A tyrosine flanked by methionine, valine and glutamate lay on one strand of the target, a CheW-like domain-containing protein from Negativicutes. Together with leucines and charged residues on other strands, it formed the site for a series of nanobody designs.

The target sequence was: MAQESLKLVVFTMETDNMVYEYGIPIEQVYEIIRPGKTMKLPGMPSFMEGVTNLRGSIIPVIDLKKRFALGVTAPKDTTRIVVVEINHQKCGIIVDDVLEILLIPTADMEKTPAIAGGISPNYIIGLGKVDDRLVIALSMDNILTEKEETVLASVV

The starting nanobody was: QLQLVESGGGLVQAGGSMRLSCAASGTFDIKVMGWHRQAPGKQRELVARIIGSFIIYDDSVKGRFTISRDNTKNTVYLQMNSLKVEDTAVYYCAALPRVPSNPLALQRYWGQGTQVTVSS

This is the structural model for those sequences.
């Protein structure tokens, strides 16, 4: 049974001078870190920035804008890596900013794709409405294909 | 449209305290406000942010700086205690109001900045 509320780690991606809010279920988030050195490896998918060392563990790092074909993340003071779990593997997701943890009642979630963001509905859990804000909730389980997950697992 | 006006900067001795304020013009309901700083020769960095009831601090200022907000006004404050020479920078106020014509989007606004100089 789904919970009565969805707890989201809210992050942003900036495109064309607009800032869009996205959310990842907190259960999928391990931590949020500053970008560190990322080591690029040959043969990786274009959306993969490389690997980075997280306290002795090597994890793959993905540029989410590249994954969604929304552009390339330009590093700035608010840039963060959200460490998530995808199919039992830790992965870093580069985002433009991390804003807050937001609690959204399930009744306030809508099944509307985010056309303005240009993101495939396959990645979207729904659209959360809180006060004057709209947050696009993303499923980390659907961000990568099984083939892509196998490739990322092979480099760590 | 939205204007951010910082005040409270100046010269202070190391170990001292200073309070910055930033007022947003207009009737916007702005949930996300914060402070960034840029030291000479360095990149701008996030200092502190307030988002409704959530507060985020950079590790270098945690325990020394306090961000707060007047809930009846769009005014955010930064109380800076135990100041160090390394805190010398131009401090910028930032806010993210909703874009009325695009309800999925926010737009970032910056203030003009206020100089904080910490002398030894």
């Amino acid at each position: 049974m789904a919970q009565e509320s969805l707890k989201l780690v809210v992050f942003t991606m900036e495109t064309d001078n607009m800032v869009y809010e996205y959310g990842i279920p907190i259960e999928q988030v391990y931590e949020i870190i500053r970008p560190g050195k990322t080591m690029k490896l040959p043969g990786m998918p274009s959306f993969m920035e490389g690997v980075t060392n997280l306290r002795g563990s090597i994890i793959p790092v993905i540029d989410l804008k590249k994954r969604f074909a929304l552009g390339v993340t330009a590093p700035k003071d608010t840039t963060r890596i959200v460490v998530v779990e995808i199919n039992h593997q830790k992965c870093g997701i580069i985002v433009d900013d991390v804003l807050e943890i937001l609690l959204i009642p399930t009744a306030d979630m809508e099944k509307t794709p985010a056309i303005a963001g240009g993101i495939s509905p396959n990645y979207i859990i729904g659209l959360g409405k809180v006060d004057d804000r709209l947050v696009i909730a993303l499923s980390m389980d659907n961000i990568l294909t099984e083939k892509e997950e196998t490739v990322l697992a092979s480099v760590v | 449209q939205l204007q951010l006006v910082e005040s409270g900067g100046g010269l202070v001795q190391a170990g001292g305290s200073m309070r910055l304020s930033c007022a947003a013009s207009g009737t916007f309901d702005i949930k996300v406000m914060g402070w960034h700083r840029q030291a000479p020769g360095k990149q701008r960095e996030l200092v502190a942010r307030i988002i409704g009831s959530f507060i985020i601090y950079d590790d270098s200022v945690k325990g020394r700086f306090t961000i707060s907000r007047d809930n009846t006004k769009n005014t955010v404050y930064l109380q800076m205690n135990s100041l160090k020479v390394e805190d010398t920078a131009v401090y910028y106020c930032a806010a993210l109001p909703r874009v009325p014509s695009n309800p999925l989007a926010l737009q970032r606004y910056w203030g003009q900045g206020t100089q904080v100089t910490v002398s030894s």

All structures and outcomes described here were predicted by computer, and none was measured. Numbering runs sequentially along each chain rather than by an antibody scheme, and residues belong to the nanobody unless marked as the target's. Each design was compared with the parent sequence, meaning the best one up to that point.

At the start, CDR3 lay along target M18 to E21, with L104 against target Y20, L127 and L134. CDR2 met target D97 to E100, and CDR1 faced target D132 and R133.

The first design combined R49→S and F54→Y in CDR2 and was expected to hurt greatly. R49 had formed a salt bridge with target D97, hydrogen-bonded to the backbone of target V98 and touched target L99, while F54 had rested on target E100. The variant could not be placed reliably. Serine could not have kept the salt bridge, although either substitution may have contributed.

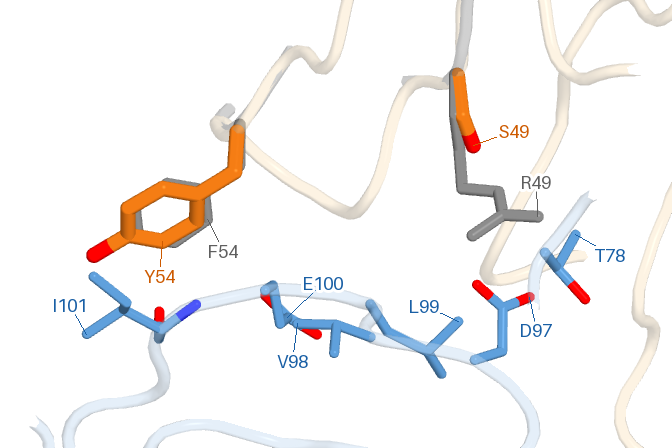
R49→S and F54→Y are overlaid on the earlier pose near target D97, L99 and E100, with old side chains gray, new ones orange and target residues blue. Each close-up shows one of several predicted models, with close polar atoms joined by dashes; the text follows the consensus of the predictions, so the two can differ.

Pairing V32→I in CDR1 with F54→H was expected to help. V32 had only grazed target L99, and I32 made no steady contact. H54 still lay against target E100 and added a hydrogen bond to the backbone of target L99, which a phenylalanine ring cannot offer. Elsewhere, K31 gained a salt bridge with target D132 and I51 reached target R133, while the links from H36 to target D77 and from D58 to target R34 disappeared. This comparison could not divide the credit, and both substitutions entered the parent sequence.

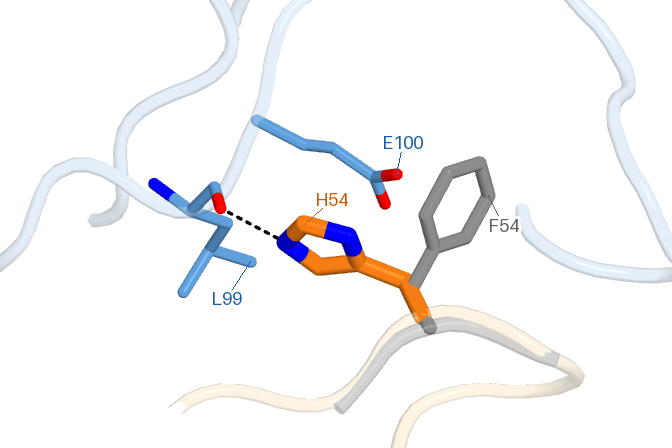
F54→H is shown beside target L99 and E100, with the old binder laid onto the new pose.

K31→Y, in CDR1, was expected to hurt badly. The lysine had lain against target D132 and R133, pairing its charge with the aspartate. With tyrosine, no dependable binding arrangement emerged, perhaps because the broad, rigid ring did not fit there.

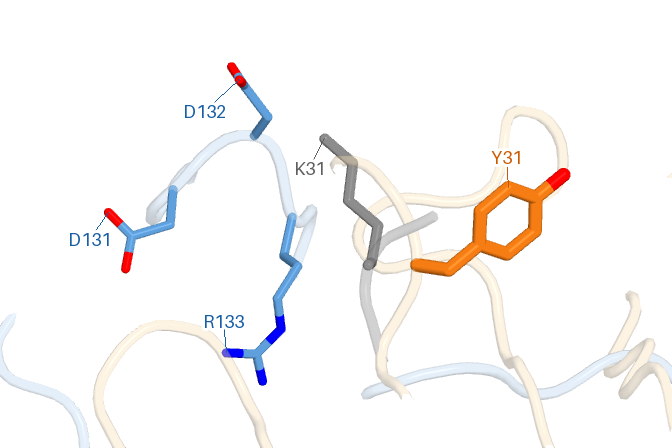
K31→Y is superimposed on the earlier pose beside target D132 and R133.

At the same position, K31→L was expected to help. Leucine gave up the salt bridge with target D132 but stayed against target R133. In CDR3, R98 gained contact with target L134, and R108 lost a backbone hydrogen bond to target N17. A neutral aliphatic group plausibly suited the hydrocarbon stem of the target arginine better than another positive charge did. L31 was carried forward.

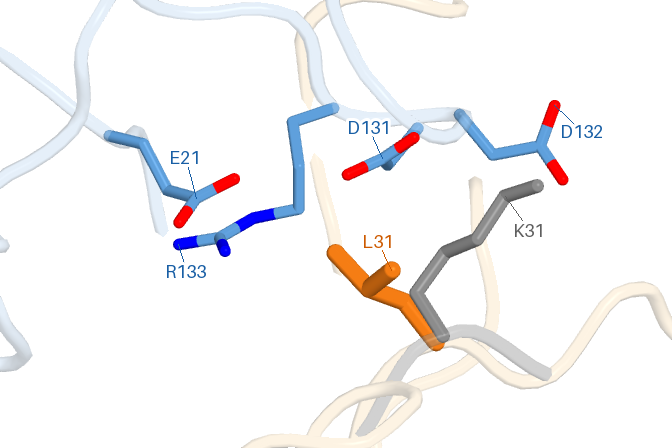
K31→L appears with target E21, D132 and R133.

The CDR3 substitution L106→M was expected to make little difference. Both residues formed a backbone-to-backbone hydrogen bond with target V19, an interaction that needs no particular side chain. Methionine added contacts with target V19 and E21, but R98 lost its contact with target L134. The parent sequence kept leucine.

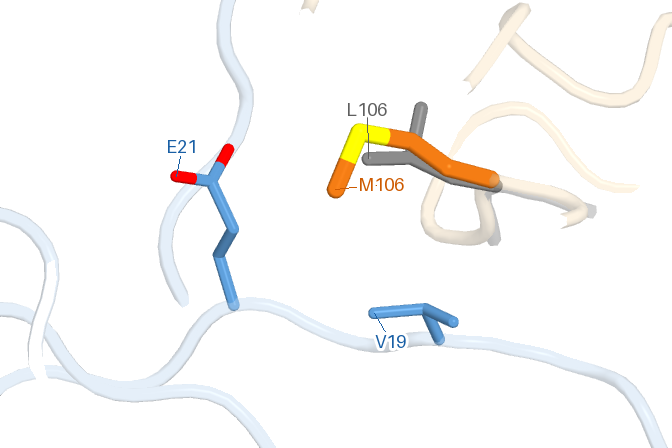
L106→M is drawn next to target V19 and E21.

A design carrying L104→V and A105→L in CDR3 was expected to hurt. L104 had nestled among target Y20, A116, L127 and L134, whereas valine touched target I115, L127 and I136. L105 kept the alanine's contacts with target M18 and Y20, but N102 lost its hydrogen bond to that tyrosine. The loop appeared to have shifted, and new contacts at L106 and R108 evidently did not compensate. Neither substitution was kept.

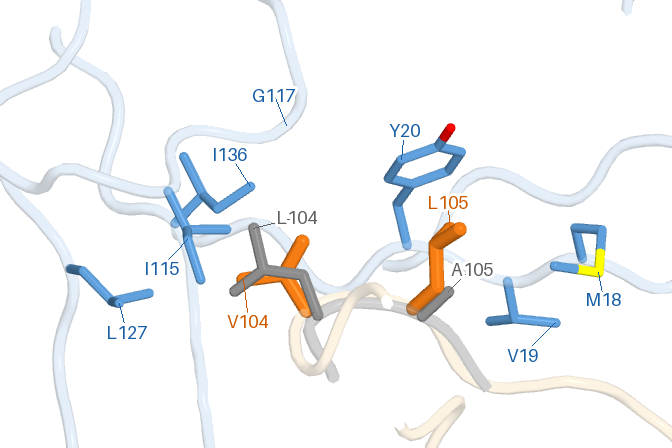
L104→V and A105→L are shown among target M18, Y20, I115, L127 and I136.

Back in CDR1, L31→V was expected neither to help nor to hurt. Where leucine had rested on target R133, the shorter valine merely brushed target D132 and R133. Close packing therefore seemed less important here than having a modest, uncharged side chain. L31 stayed.

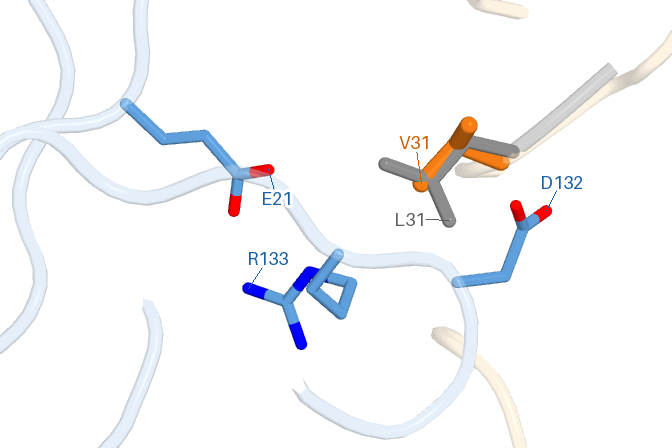
L31→V appears beside target E21, D132 and R133.

Together, V99→L and P103→S in CDR3 were expected to hurt severely. V99 had pressed against target M18, and P103 had lightly touched target L134. The variant had no trustworthy pose. Proline restricts the backbone and valine branches close to it, so replacing them may have loosened the loop, but their effects could not be separated.

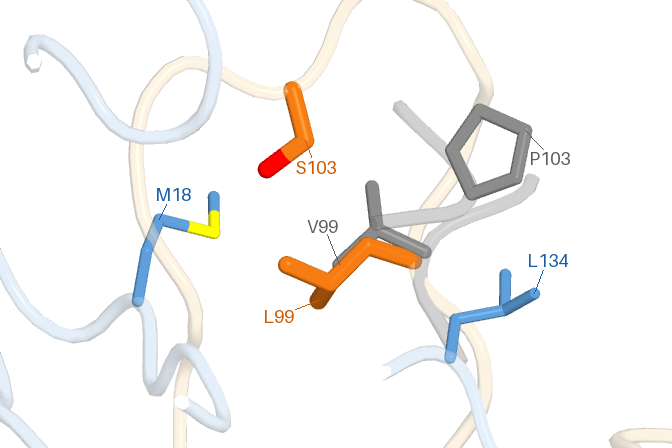
V99→L and P103→S are laid onto the earlier pose near target M18 and L134.

On its own, R49→N was expected to hurt greatly. The parent sequence's arginine had formed a salt bridge with target D97, and without it the nanobody could not be positioned with confidence. Asparagine, like the serine tried earlier, is short and neutral, suggesting that this CDR2 position needed reach and positive charge.

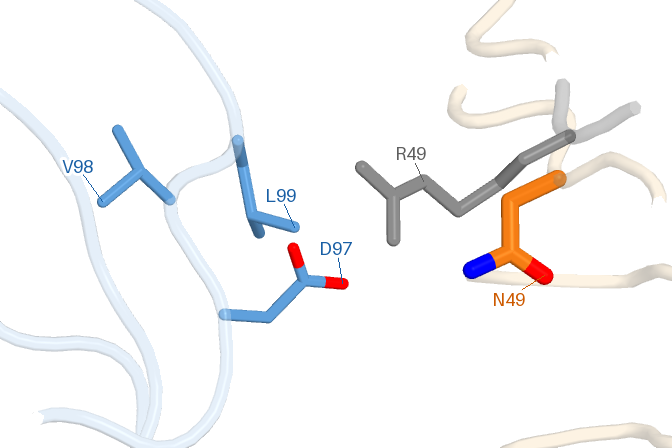
R49→N is drawn with target D97, V98 and L99.

The next design joined A105→D to L106→M and was expected to hurt badly. A105 had sat against target M18 and Y20, beside the backbone bond from L106 to target V19. No reliable complex was obtained. Since L106→M alone had been neutral, aspartate was the likelier cause, presumably because burying a charge against nonpolar side chains is costly.

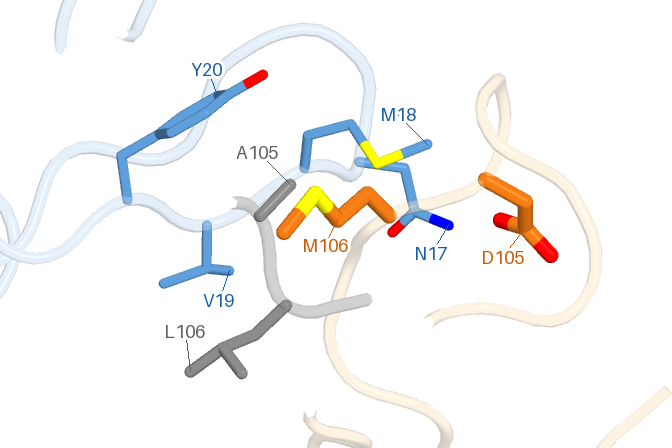
A105→D and L106→M are overlaid on the earlier pose along target M18, V19 and Y20.

H54→G was expected to hurt. Histidine had leaned on target E100, whereas glycine made no lasting contact. Framework residues E45 and L46 also lost their packing against target D77 and T78, respectively. Removing the side chain probably cost contact surface and may have made CDR2 more flexible.

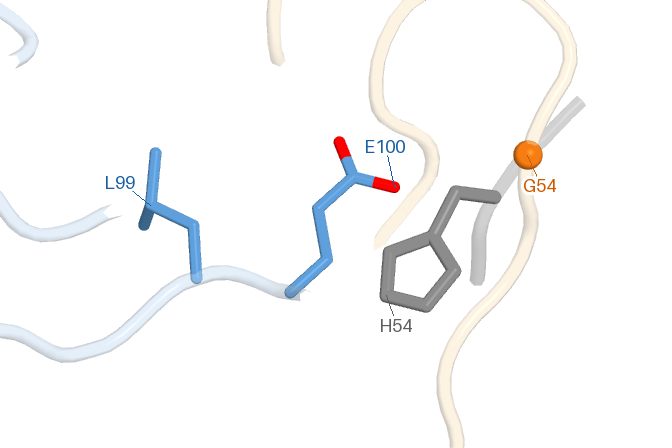
H54→G is shown next to target L99 and E100.

Combining L31→D in CDR1 with I51→M in CDR2 was expected to hurt severely. Both original residues had touched target R133, and I51 had also met target L99. The variant's placement was too uncertain to read contacts from. Aspartate might have been repelled by target D132, or methionine might have fitted less well than isoleucine.

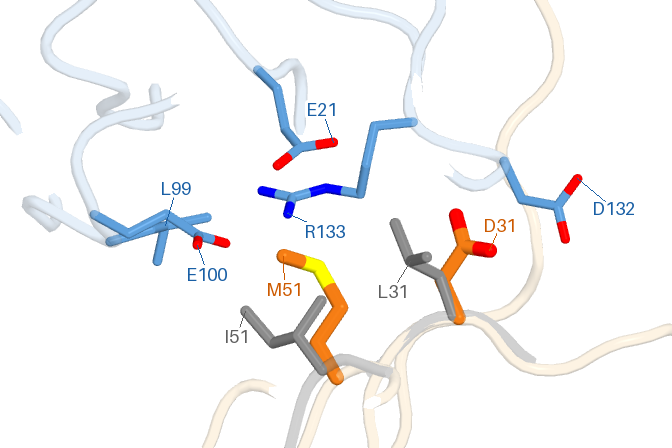
L31→D and I51→M are superimposed on the earlier pose near target L99, D132 and R133.

In CDR3, R98→I was expected to hurt greatly. Arginine had hydrogen-bonded to the backbone of target D132 and lain against target L134, and the new design found no convincing pose. An isoleucine side chain is shorter and cannot donate a hydrogen bond, which offered a likely explanation.

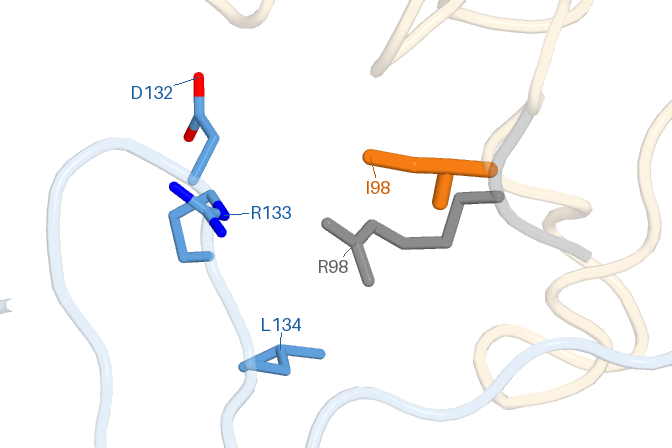
R98→I is laid onto the earlier pose beside target D132, R133 and L134.

H54→F, which restored the starting residue, was expected to hurt. Both rings rested on target E100, so the contacts did not explain the difference. The comparison did isolate position 54, however, and supported a role for histidine in the earlier gain made alongside V32→I.

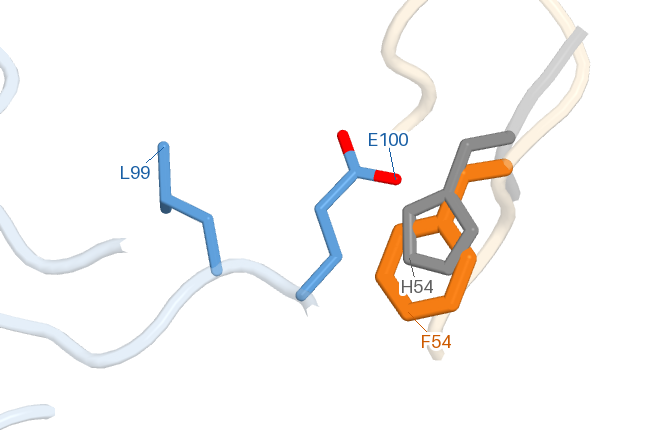
H54→F appears with target L99 and E100.

Near the start of CDR3, L96→F was expected to hurt badly. Phenylalanine touched target V19 just as leucine had, and only the contact between E45 and target D77 was lost. That hardly accounted for so large an effect, though the ring may have been too bulky for the base of the loop.

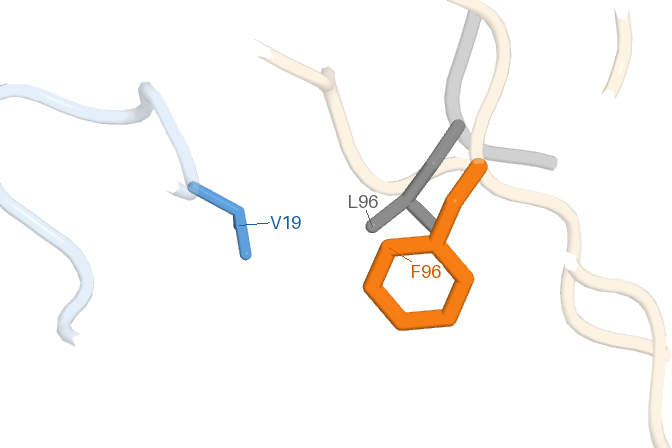
L96→F is drawn against target V19.

L104→Y was expected to hurt. Tyrosine retained the leucine's neighbors, target Y20, A116, L127 and L134. Although L106 gained contact with target E21, packing was lost between E45 and target D77, I51 and target R133, and R98 and target L134. Accommodating the larger, more polar side chain may have displaced other parts of the nanobody.

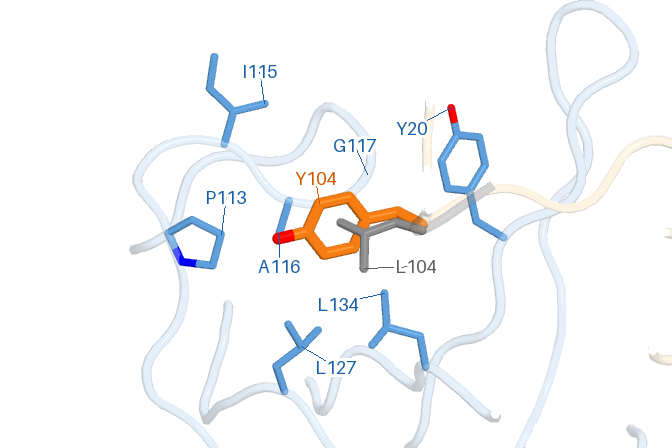
L104→Y is shown among target Y20, A116, L127 and L134.

Made alone, L104→V was also expected to hurt. Valine still met target Y20, L127 and L134 but no longer reached target A116, and added contacts at R49 and L106 did not make up the difference. With both a smaller and a larger residue disfavored, leucine appeared to match the size of this hydrophobic patch.

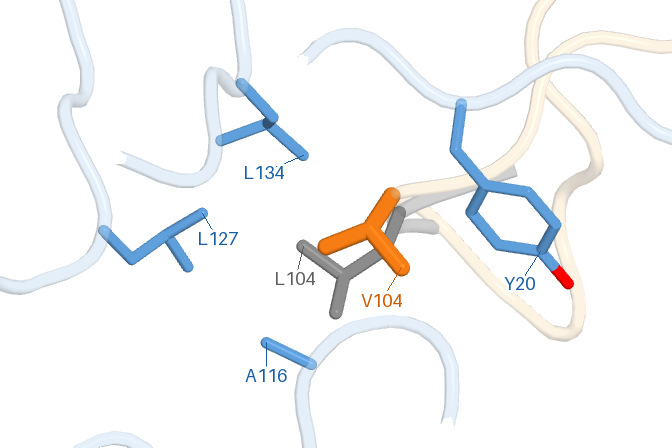
L104→V appears with target Y20, A116, L127 and L134.

The CDR2 pair I51→L and S53→D was expected to hurt greatly. Leucine kept the isoleucine's contact with target R133 but lost target L99, and R98 parted from target L134. Position 53 made no steady contact before or after. Altered branching at 51 could have spoiled the fit, or the new negative charge could have been unwelcome near an acidic stretch of the target.

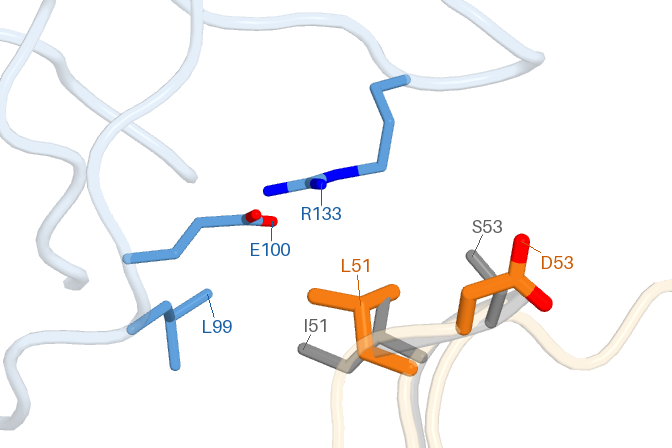
I51→L and S53→D are drawn near target L99, E100 and R133.

The best design overall carried K31→L, V32→I and F54→H. Together these substitutions were expected to help greatly relative to the start, although the interface was predicted with only moderate confidence.

Its sequence was: QLQLVESGGGLVQAGGSMRLSCAASGTFDILIMGWHRQAPGKQRELVARIIGSHIIYDDSVKGRFTISRDNTKNTVYLQMNSLKVEDTAVYYCAALPRVPSNPLALQRYWGQGTQVTVSS

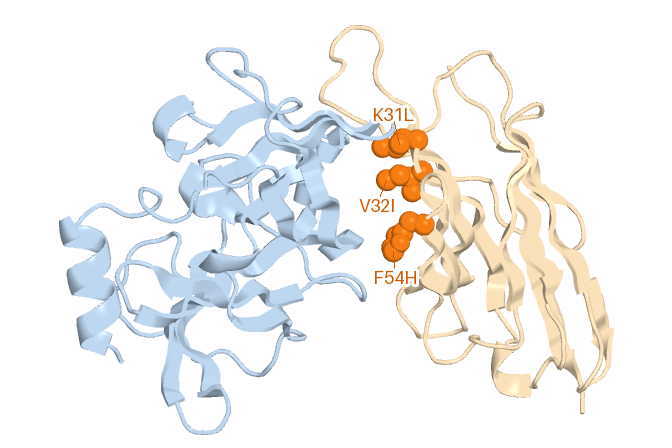
The whole final complex is shown with the target pale blue, the nanobody pale orange and the side chains of L31, I32 and H54 as orange spheres.

The predictions favored a closely fitted CDR3 around target Y20, with leucine at 104, alanine at 105, and leucine rather than phenylalanine at 96 against target V19. V99 and P103 were best retained, though they were only changed together. Position 106 bonded through its backbone and accepted either leucine or methionine. Beside this largely nonpolar center, two arginines appeared to anchor the interface, R49 by pairing with target D97 and R98 by bonding to the backbone of target D132.

Facing target R133, the predictions preferred a neutral aliphatic residue at 31, either leucine or valine, and, on the evidence of paired substitutions only, isoleucine at 51. Against target E100, they chose histidine at 54 over phenylalanine or glycine. They argued against aromatic rings at 31, 96 and 104, against shorter neutral replacements for either arginine, and probably against aspartate at 105, with less certain warnings about aspartate at 31 and 53.